# Reading substitutions in a nanobody against 7,8-dihydroneopterin aldolase

The surface covered by this nanobody lay across neighbouring helices and adjoining loops of 7,8-dihydroneopterin aldolase from Wohlfahrtiimonas. It offered a mixture of polar, charged and nonpolar side chains. All structures and binding effects described here were computed, not measured.

Target sequence: MDTVIIRNLKAEAIIGIYDFERVAKQPVIISLEMAWDNKKPASTEDIADALDYEKVSKSVKALIESSSFQLVETLAETIAEHVLTTYGTQSLYLELKKPNAIDFTDYVGLSMTRTRADYA

Starting nanobody sequence: QVQLVESGGGLVQPGGSLRLSCAASGFTVDEHAMTWVRQAPGKGPEWIAVIVYEVILIRTDSTKGRFTISRDNAKNTLYLQMTSLKPEDTALYYCAKARYIFGWNSEVYRGPGTQVTVSS

Predicted structure:
């Protein structure tokens, strides 16, 4: 199954439950692998057949940077729902990383796979 | 200076439709999180939906599928299309510029609101 990839989209957000997290933005890094038939745009040479990863990236960054969720699970679900309901992909893999959360790790985070039906 | 002015409210029968408008001046609606909020007598405020960039998030389940938020950037105006109206939708409806897409802890510039009354 073909995908369109956004790898390590960098943003800053209010995220977490601790007092210091509620008052200062921290880095959040998002990766998306979105199901898409890449053969079609390759054959038509028509930009309208391609998944517009620039629009996806800009909207996901805006979502993250306008958010103040307590749980990374909520932020990730919100991103997945937005992408699946707006951009026509039927399935995606999402990875969310907090690189500054635990200083003896490179990052902590979560991953998920979601389909458009998960938000119907 | 920042101004938000709502219009389009009124008395409507159950099952009816209304389109609310929120004209903004002093800032550009497409560069900020914009939200519709309703407040019924004796209840706390209820965030209906938020739009930021190309992201639309529905915050109130009871209006999902019935209310649609949109924006006309050329007119610097936010809209709420309301259909299948019910008596419990009776409230003062106002638009707001939000600092974050979640909760009451955001900085808010709001308009005076427009009354929607759904009564047989």
């Amino acid at each position: 199954m073909d995908t369109v990839i956004i790898r390590n989209l960098k943003a800053e957000a209010i995220i977490g439950i601790y007092d210091f997290e509620r008052v200062a933005k921290q880095p959040v890094i998002i990766s998306l692998e979105m199901a898409w038939d890449n053969k079609k745009p390759a054959s038509t040479e028509d930009i309208a057949d391609a998944l517009d990863y620039e629009k996806v990236s800009k909207s996901v960054k805006a979502l993250i940077e306008s958010s103040s969720f307590q749980l990374v699970e909520t932020l990730a679900e919100t991103i997945a729902e937005h992408v699946l309901t707006t951009y026509g992909t039927q399935s995606l893999y999402l990875e969310l990383k907090k690189p500054n959360a635990i200083d003896f790790t490179d990052y902590v985070g979560l991953s998920m796979t979601r389909t458009r039906a998960d938000y119907a | 200076q920042v101004q938000l002015v709502e219009s389009g409210g009124g008395l409507v029968q159950p099952g009816g439709s209304l389109r609310l408008s929120c004209a903004a001046s002093g800032f550009t609606v497409d560069e900020h999180a914009m939200t519709w909020v309703r407040q019924a007598p004796g209840k706390g405020p209820e965030w209906i939906a938020v739009i930021v960039y190309e992201v639309i998030l529905i915050r109130t389940d009871s209006t999902k599928g019935r209310f649609t938020i949109s924006r006309d950037n050329a007119k610097n105006t936010l809209y709420l299309q309301m259909t299948s109206l019910k008596p419990e939708d009776t409230a003062l409806y106002y638009c707001a510029k939000a600092r974050y897409i979640f909760g009451w802890n955001s900085e808010v510039y709001r308009g005076p609101g427009t009354q929607v009354t759904v009564s047989s």

Numbering runs sequentially along each chain, not by an antibody scheme. All substitutions lay in the nanobody's binding loops, CDR1 to CDR3, and each mutant was compared with the parent sequence, meaning the best design up to that point.

## 1. Glu54Met

The starting nanobody could not be placed reliably on the target, so the partners of Glu54 in CDR2 were unknown. Glu54Met, which removed a negative charge, was predicted to make a looser binder than the parent sequence. The mutant's placement was also uncertain, leaving no contacts to explain the result.

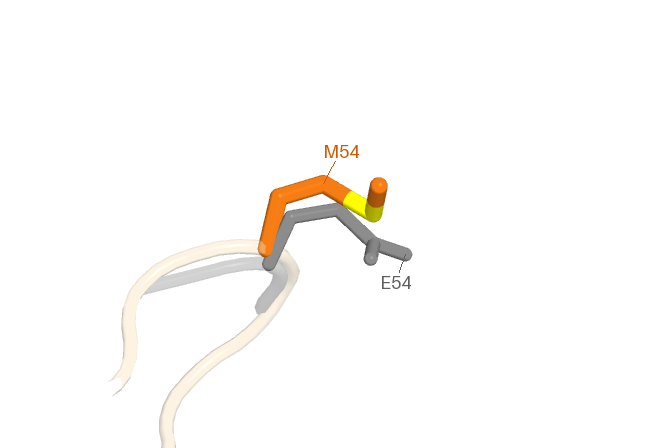
Glu54Met, with the old binder laid onto the new pose, the old side chain gray and the new one orange; target residues, otherwise blue, are too distant to be drawn. The close-ups each come from a single predicted structure, whose polar contacts are dashed; some don't hold up in repeat predictions, and the text doesn't count them.

## 2. Val52Ser

Val52Ser exchanged a branched, nonpolar CDR2 side chain of unknown contacts for a small polar one. The substitution reduced computed affinity for the target. No dependable pose emerged, so the loss of useful nonpolar surface was only a possible cause.

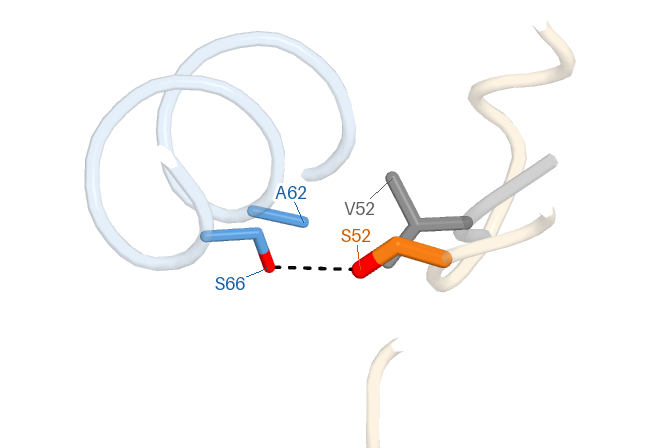
Val52Ser beside target Ala62 and Ser66.

## 3. Ile101Ser

Ile101Ser made a similar exchange in CDR3, again without known partners for the old residue. Predicted binding suffered. Serine offers less surface to bury than isoleucine, but the mutant's position was too uncertain to confirm that explanation.

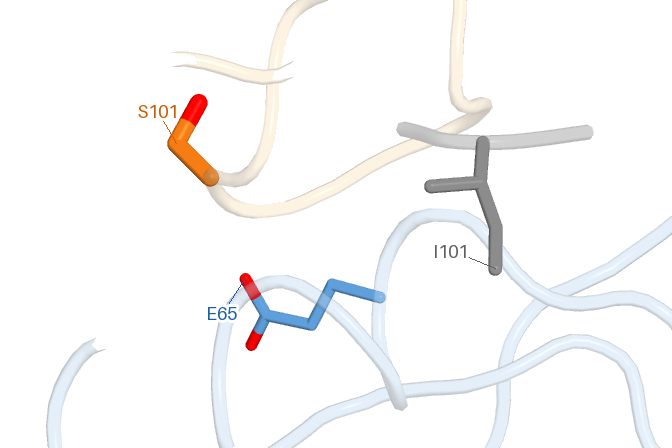
Ile101Ser near target Glu65, with the old binder laid onto the new pose.

## 4. Tyr53Leu

Tyr53Leu replaced an aromatic CDR2 residue, its contacts unresolved, with a smaller aliphatic one. Set against the parent sequence, the mutant was modelled as a weaker binder. The ring or its hydroxyl may have mattered, though no trustworthy pose showed how.

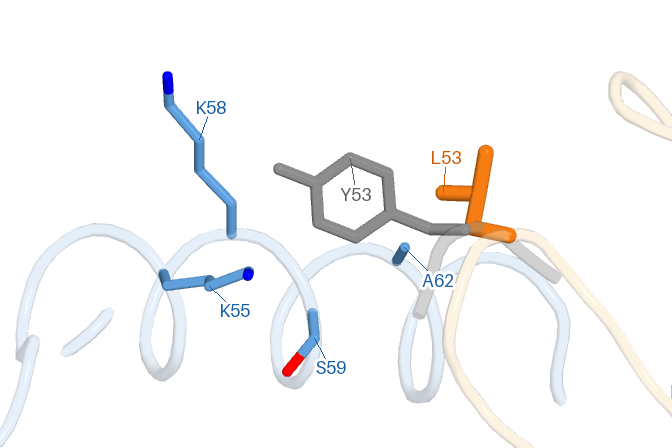
Tyr53Leu with target Lys55, Lys58, Ser59 and Ala62.

## 5. Val55His

Val55His put a polar ring in place of a compact CDR2 side chain whose partners were likewise undefined. It made the nanobody a poorer predicted binder than the parent sequence. The pose stayed unsettled, and a preference for something small and nonpolar could only be suspected.

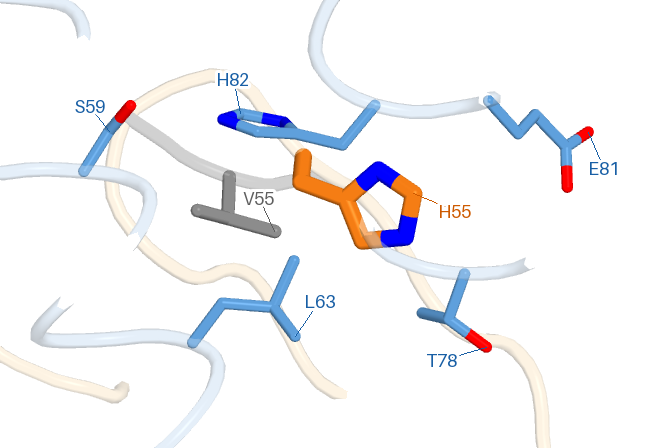
Val55His with target Ser59, Leu63, Thr78, Glu81 and His82.

## 6. Ile56Arg

Ile56Arg introduced a long, positive side chain at a CDR2 position with no established contacts. Per the model, it probably lowered affinity. There was no reliable interface to explain why, and the starting design remained the parent sequence.

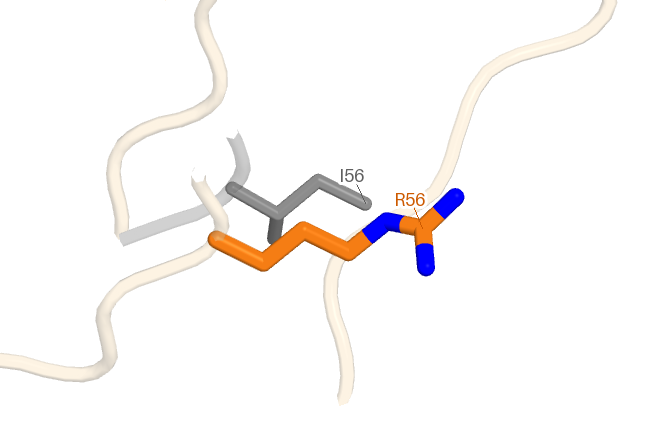
Ile56Arg, with no target residue close enough to be drawn.

## 7. Ala33Val and Asn105Asp

This mutant combined Ala33Val in CDR1 with Asn105Asp in CDR3, neither old residue having known partners. The pair was predicted to make a far tighter binder, and both substitutions entered the parent sequence.

The nanobody now took a well-defined pose, with its Val33 grazing target Ser66 and its Asp105 just reaching target Arg22. Valine may have supported the binding loops, and aspartate may have been attracted to the positive arginine. Such light contacts did not fully explain the gain, and neither substitution could be credited alone.

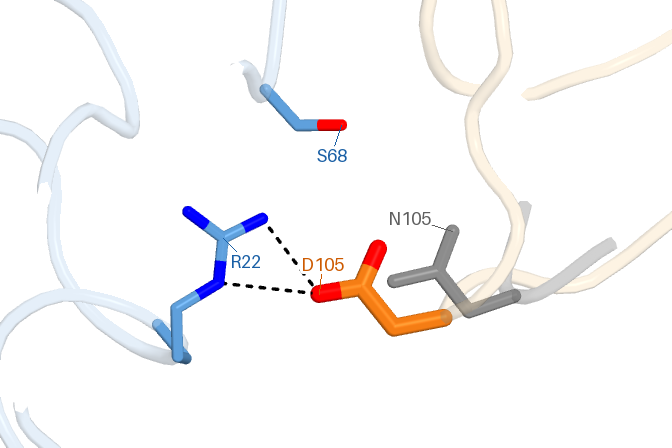
Asn105Asp with target Arg22 and Ser68.

## 8. Val55His and Trp104Arg

Val55His was tried again, together with Trp104Arg in CDR3. In the parent sequence, Val55 nestled against target Ser59, Leu63 and His82, while Trp104 only brushed target Gln70. The substitutions sharply reduced predicted affinity and were dropped.

The defined pose was lost. Histidine may have been too large or polar for valine's niche between the helices, consistent with mutant 5, but Trp104Arg could also have contributed.

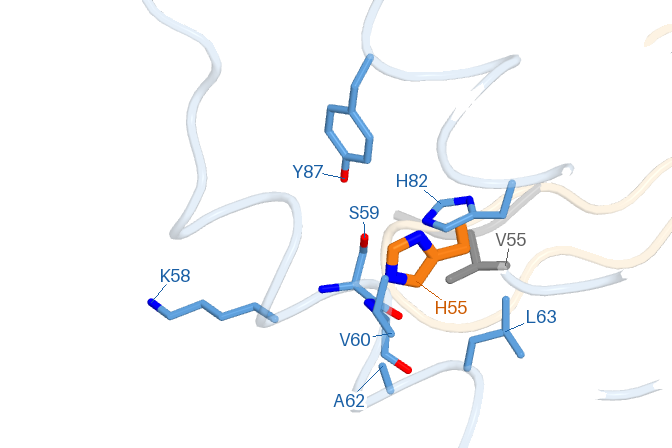
Val55His laid onto the earlier design's pose, among target Lys58, Ser59, Val60, Ala62, Leu63, His82 and Tyr87.

## 9. Ser106Ala

Ser106Ala removed a hydroxyl from a CDR3 residue that had no persistent contact with the target. Computed binding was essentially unaffected, and the parent sequence kept serine. Alanine found no lasting partner either, suggesting that the hydroxyl mattered little.

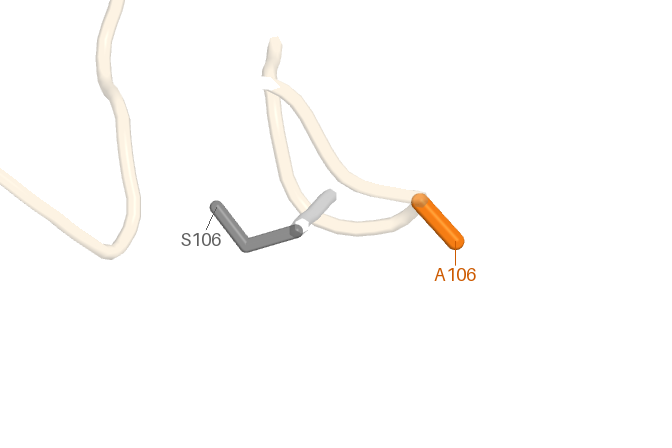
Ser106Ala, with the old binder laid onto the new pose and no target residue near enough to draw.

## 10. Gly103Asp

Gly103Asp added a short acidic side chain in CDR3, where glycine had only skimmed target Ser68. Set against the parent sequence, the mutant was a much stronger predicted binder and was carried forward.

Asp103 formed a hydrogen bond with target Ser68, and the nanobody's Ile101 gained packing against target Ser67 and Phe69. A carboxylate is a good acceptor for a serine hydroxyl, and replacing flexible glycine may also have steadied CDR3 against this target loop.

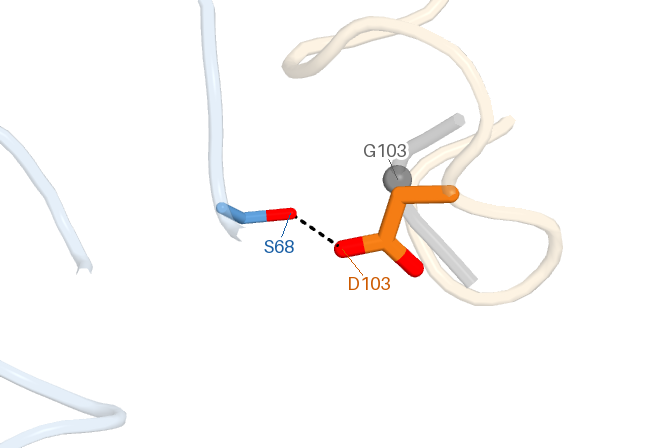
Gly103Asp beside target Ser68.

## 11. Tyr100Val

Tyr100Val shortened a CDR3 residue that lay against target Ile14, Ser66, Ser67 and Ser68. It made the nanobody a far poorer binder in the model and was not kept.

Val100 touched only target Ser67. The nanobody also lost the packing of Val52 against target Ser66 and the hydrogen bond from Asp103 to target Ser68, although its Glu54 gained a hydrogen bond to target Tyr87. Valine was probably too short to span the loop, allowing the interface to shift.

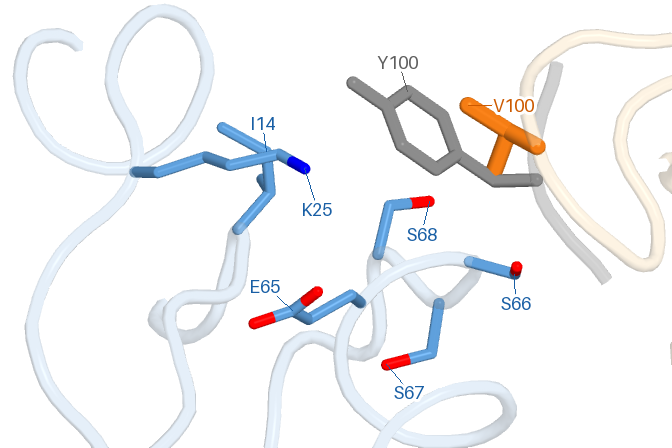
Tyr100Val with target Ile14, Lys25 and Glu65 through Ser68.

## 12. Tyr100Gly

Tyr100Gly removed altogether the side chain that covered target Ile14 and Ser66 through Ser68. Per the model, it probably lowered affinity by a wide margin, so tyrosine stayed. The mutant could no longer be placed with confidence, plausibly because it lost the ring's packing while making CDR3 more flexible.

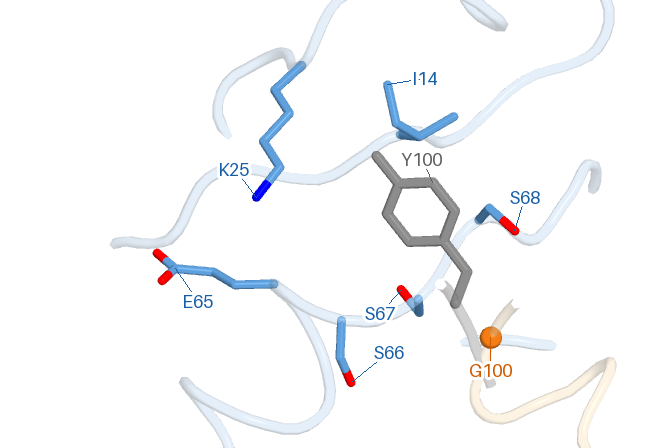
Tyr100Gly with target Ile14, Lys25 and Glu65 through Ser68.

## 13. Glu107Ile

Glu107Ile replaced an acidic CDR3 residue that had no stable target partner with a nonpolar one. It was predicted to make a tighter binder and joined the parent sequence.

Ile107 made no consistent contact either, although the nanobody's Leu57 in CDR2 now rested against target Glu81. Direct contacts did not explain the gain, which might have reflected a changed loop shape or less repulsion from an acidic target.

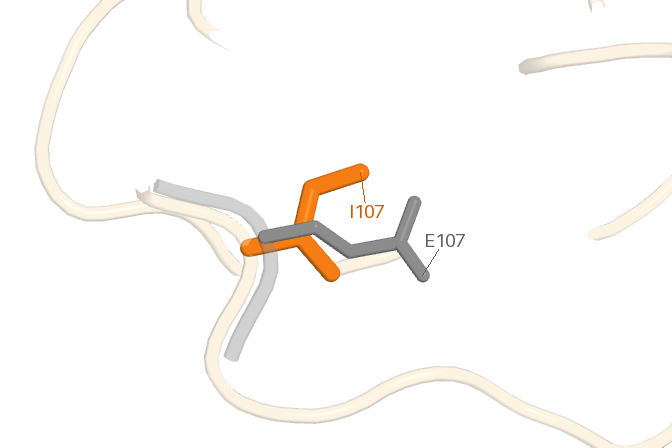
Glu107Ile, with no target residue close enough to be drawn.

## 14. Val33Tyr and Arg59Val

Val33Tyr enlarged the CDR1 residue that grazed target Ser66, while Arg59Val replaced a CDR2 residue that formed a salt bridge with target Glu81. Together the substitutions greatly reduced computed affinity, and neither was retained.

Tyr33 packed against target Ser66, but Val59 had no lasting partner. The nanobody's Leu57 also lost its packing with target Glu81, as did its Ile101 with target Phe69. The missing salt bridge, displacement by the bulky tyrosine, or both could have been responsible.

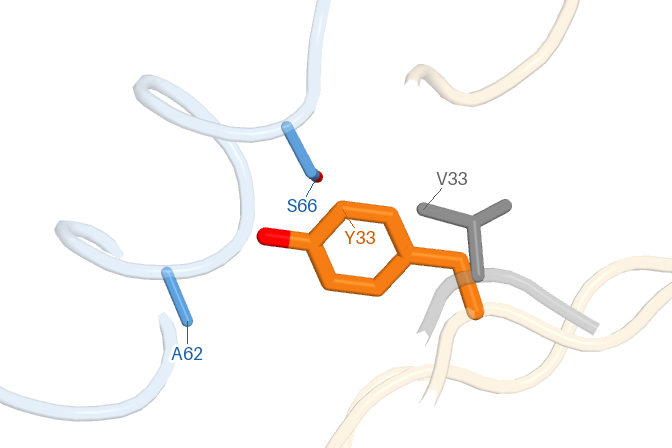
Val33Tyr beside target Ala62 and Ser66.

## 15. Tyr100Ile

Tyr100Ile put a branched aliphatic side chain in place of the ring lying on target Ile14 and Ser66 through Ser68. Predicted binding suffered, and the parent sequence stood.

Ile100 still met the serines but missed target Ile14. In CDR2, Leu57 lost contact with target Glu81 and His82 and Arg59 lost its salt bridge, while Glu54 gained packing against target Tyr87. The penalty was smaller than for valine or glycine, albeit against a different parent sequence, suggesting that isoleucine supplied part of tyrosine's reach.

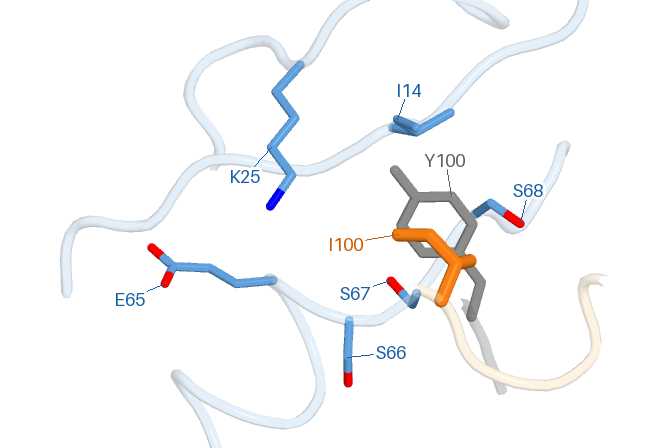
Tyr100Ile with target Ile14, Lys25 and Glu65 through Ser68.

## 16. Arg59Met

Arg59Met kept a long side chain but removed the charge that paired with target Glu81. Set against the parent sequence, the mutant was a weaker predicted binder and was set aside.

Met59 did not engage the target consistently, and the nanobody's Leu57 lost its packing with target Glu81 and His82. As with Arg59Val, losing the salt bridge coincided with lost packing nearby, so the charge pair probably helped hold CDR2 against this helix.

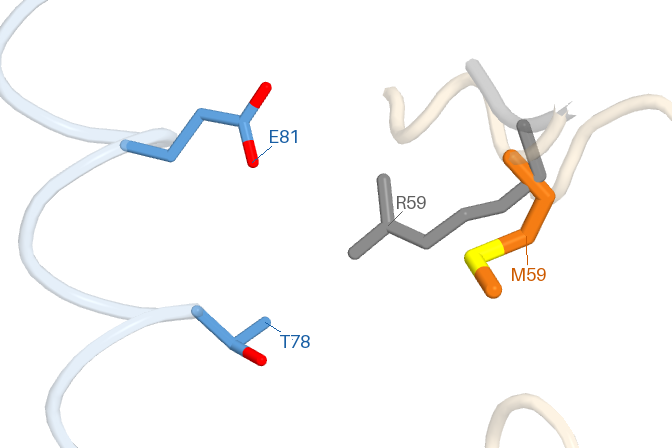
Arg59Met with target Thr78 and Glu81.

## The best design and what the target favored

Mutant 13 ranked highest, carrying Ala33Val, Gly103Asp, Asn105Asp and Glu107Ile. It had a confidently modelled interface and was predicted to bind far better than the start.

Final nanobody sequence: QVQLVESGGGLVQPGGSLRLSCAASGFTVDEHVMTWVRQAPGKGPEWIAVIVYEVILIRTDSTKGRFTISRDNAKNTLYLQMTSLKPEDTALYYCAKARYIFDWDSIVYRGPGTQVTVSS

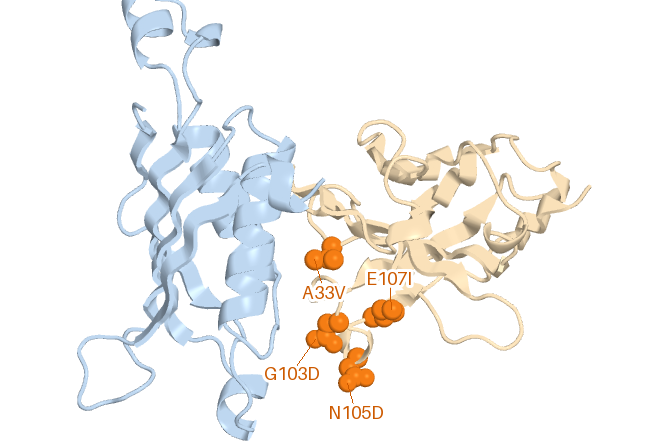
The whole final complex, with the target pale blue, the nanobody pale orange and side chains that differ from the start as orange spheres.

Along the target's helices, the predictions favored a nonpolar CDR2 face supported by polar pairings. The nanobody's Val52 met target Ser66, its Tyr53 met target Ala62, and its compact Val55 sat against target Ser59, Leu63 and His82. Its Leu57 covered target Thr78, Glu81 and His82, its Glu54 hydrogen-bonded to target Tyr87, and its positive Arg59 paired with target Glu81.

At the serine-rich loop, they favored a large aromatic residue, a hydrophobic neighbour and a hydrogen-bond acceptor in CDR3. Tyr100 spanned target Ile14 and Ser66 through Ser68. Ile101 packed against target Leu63, Ser66, Ser67 and Phe69 and shared a backbone-to-backbone hydrogen bond with that Ser66, while Asp103 bonded to target Ser68. Outside this core, the nanobody's Val33 and Asp105 were favored as a pair, and isoleucine was preferred to glutamate at 107.

The predictions argued against shrinking the nanobody's Tyr100 or Tyr53, neutralizing its Arg59 or Glu54, and placing polar or charged side chains at its nonpolar positions 52, 55, 56 and 101.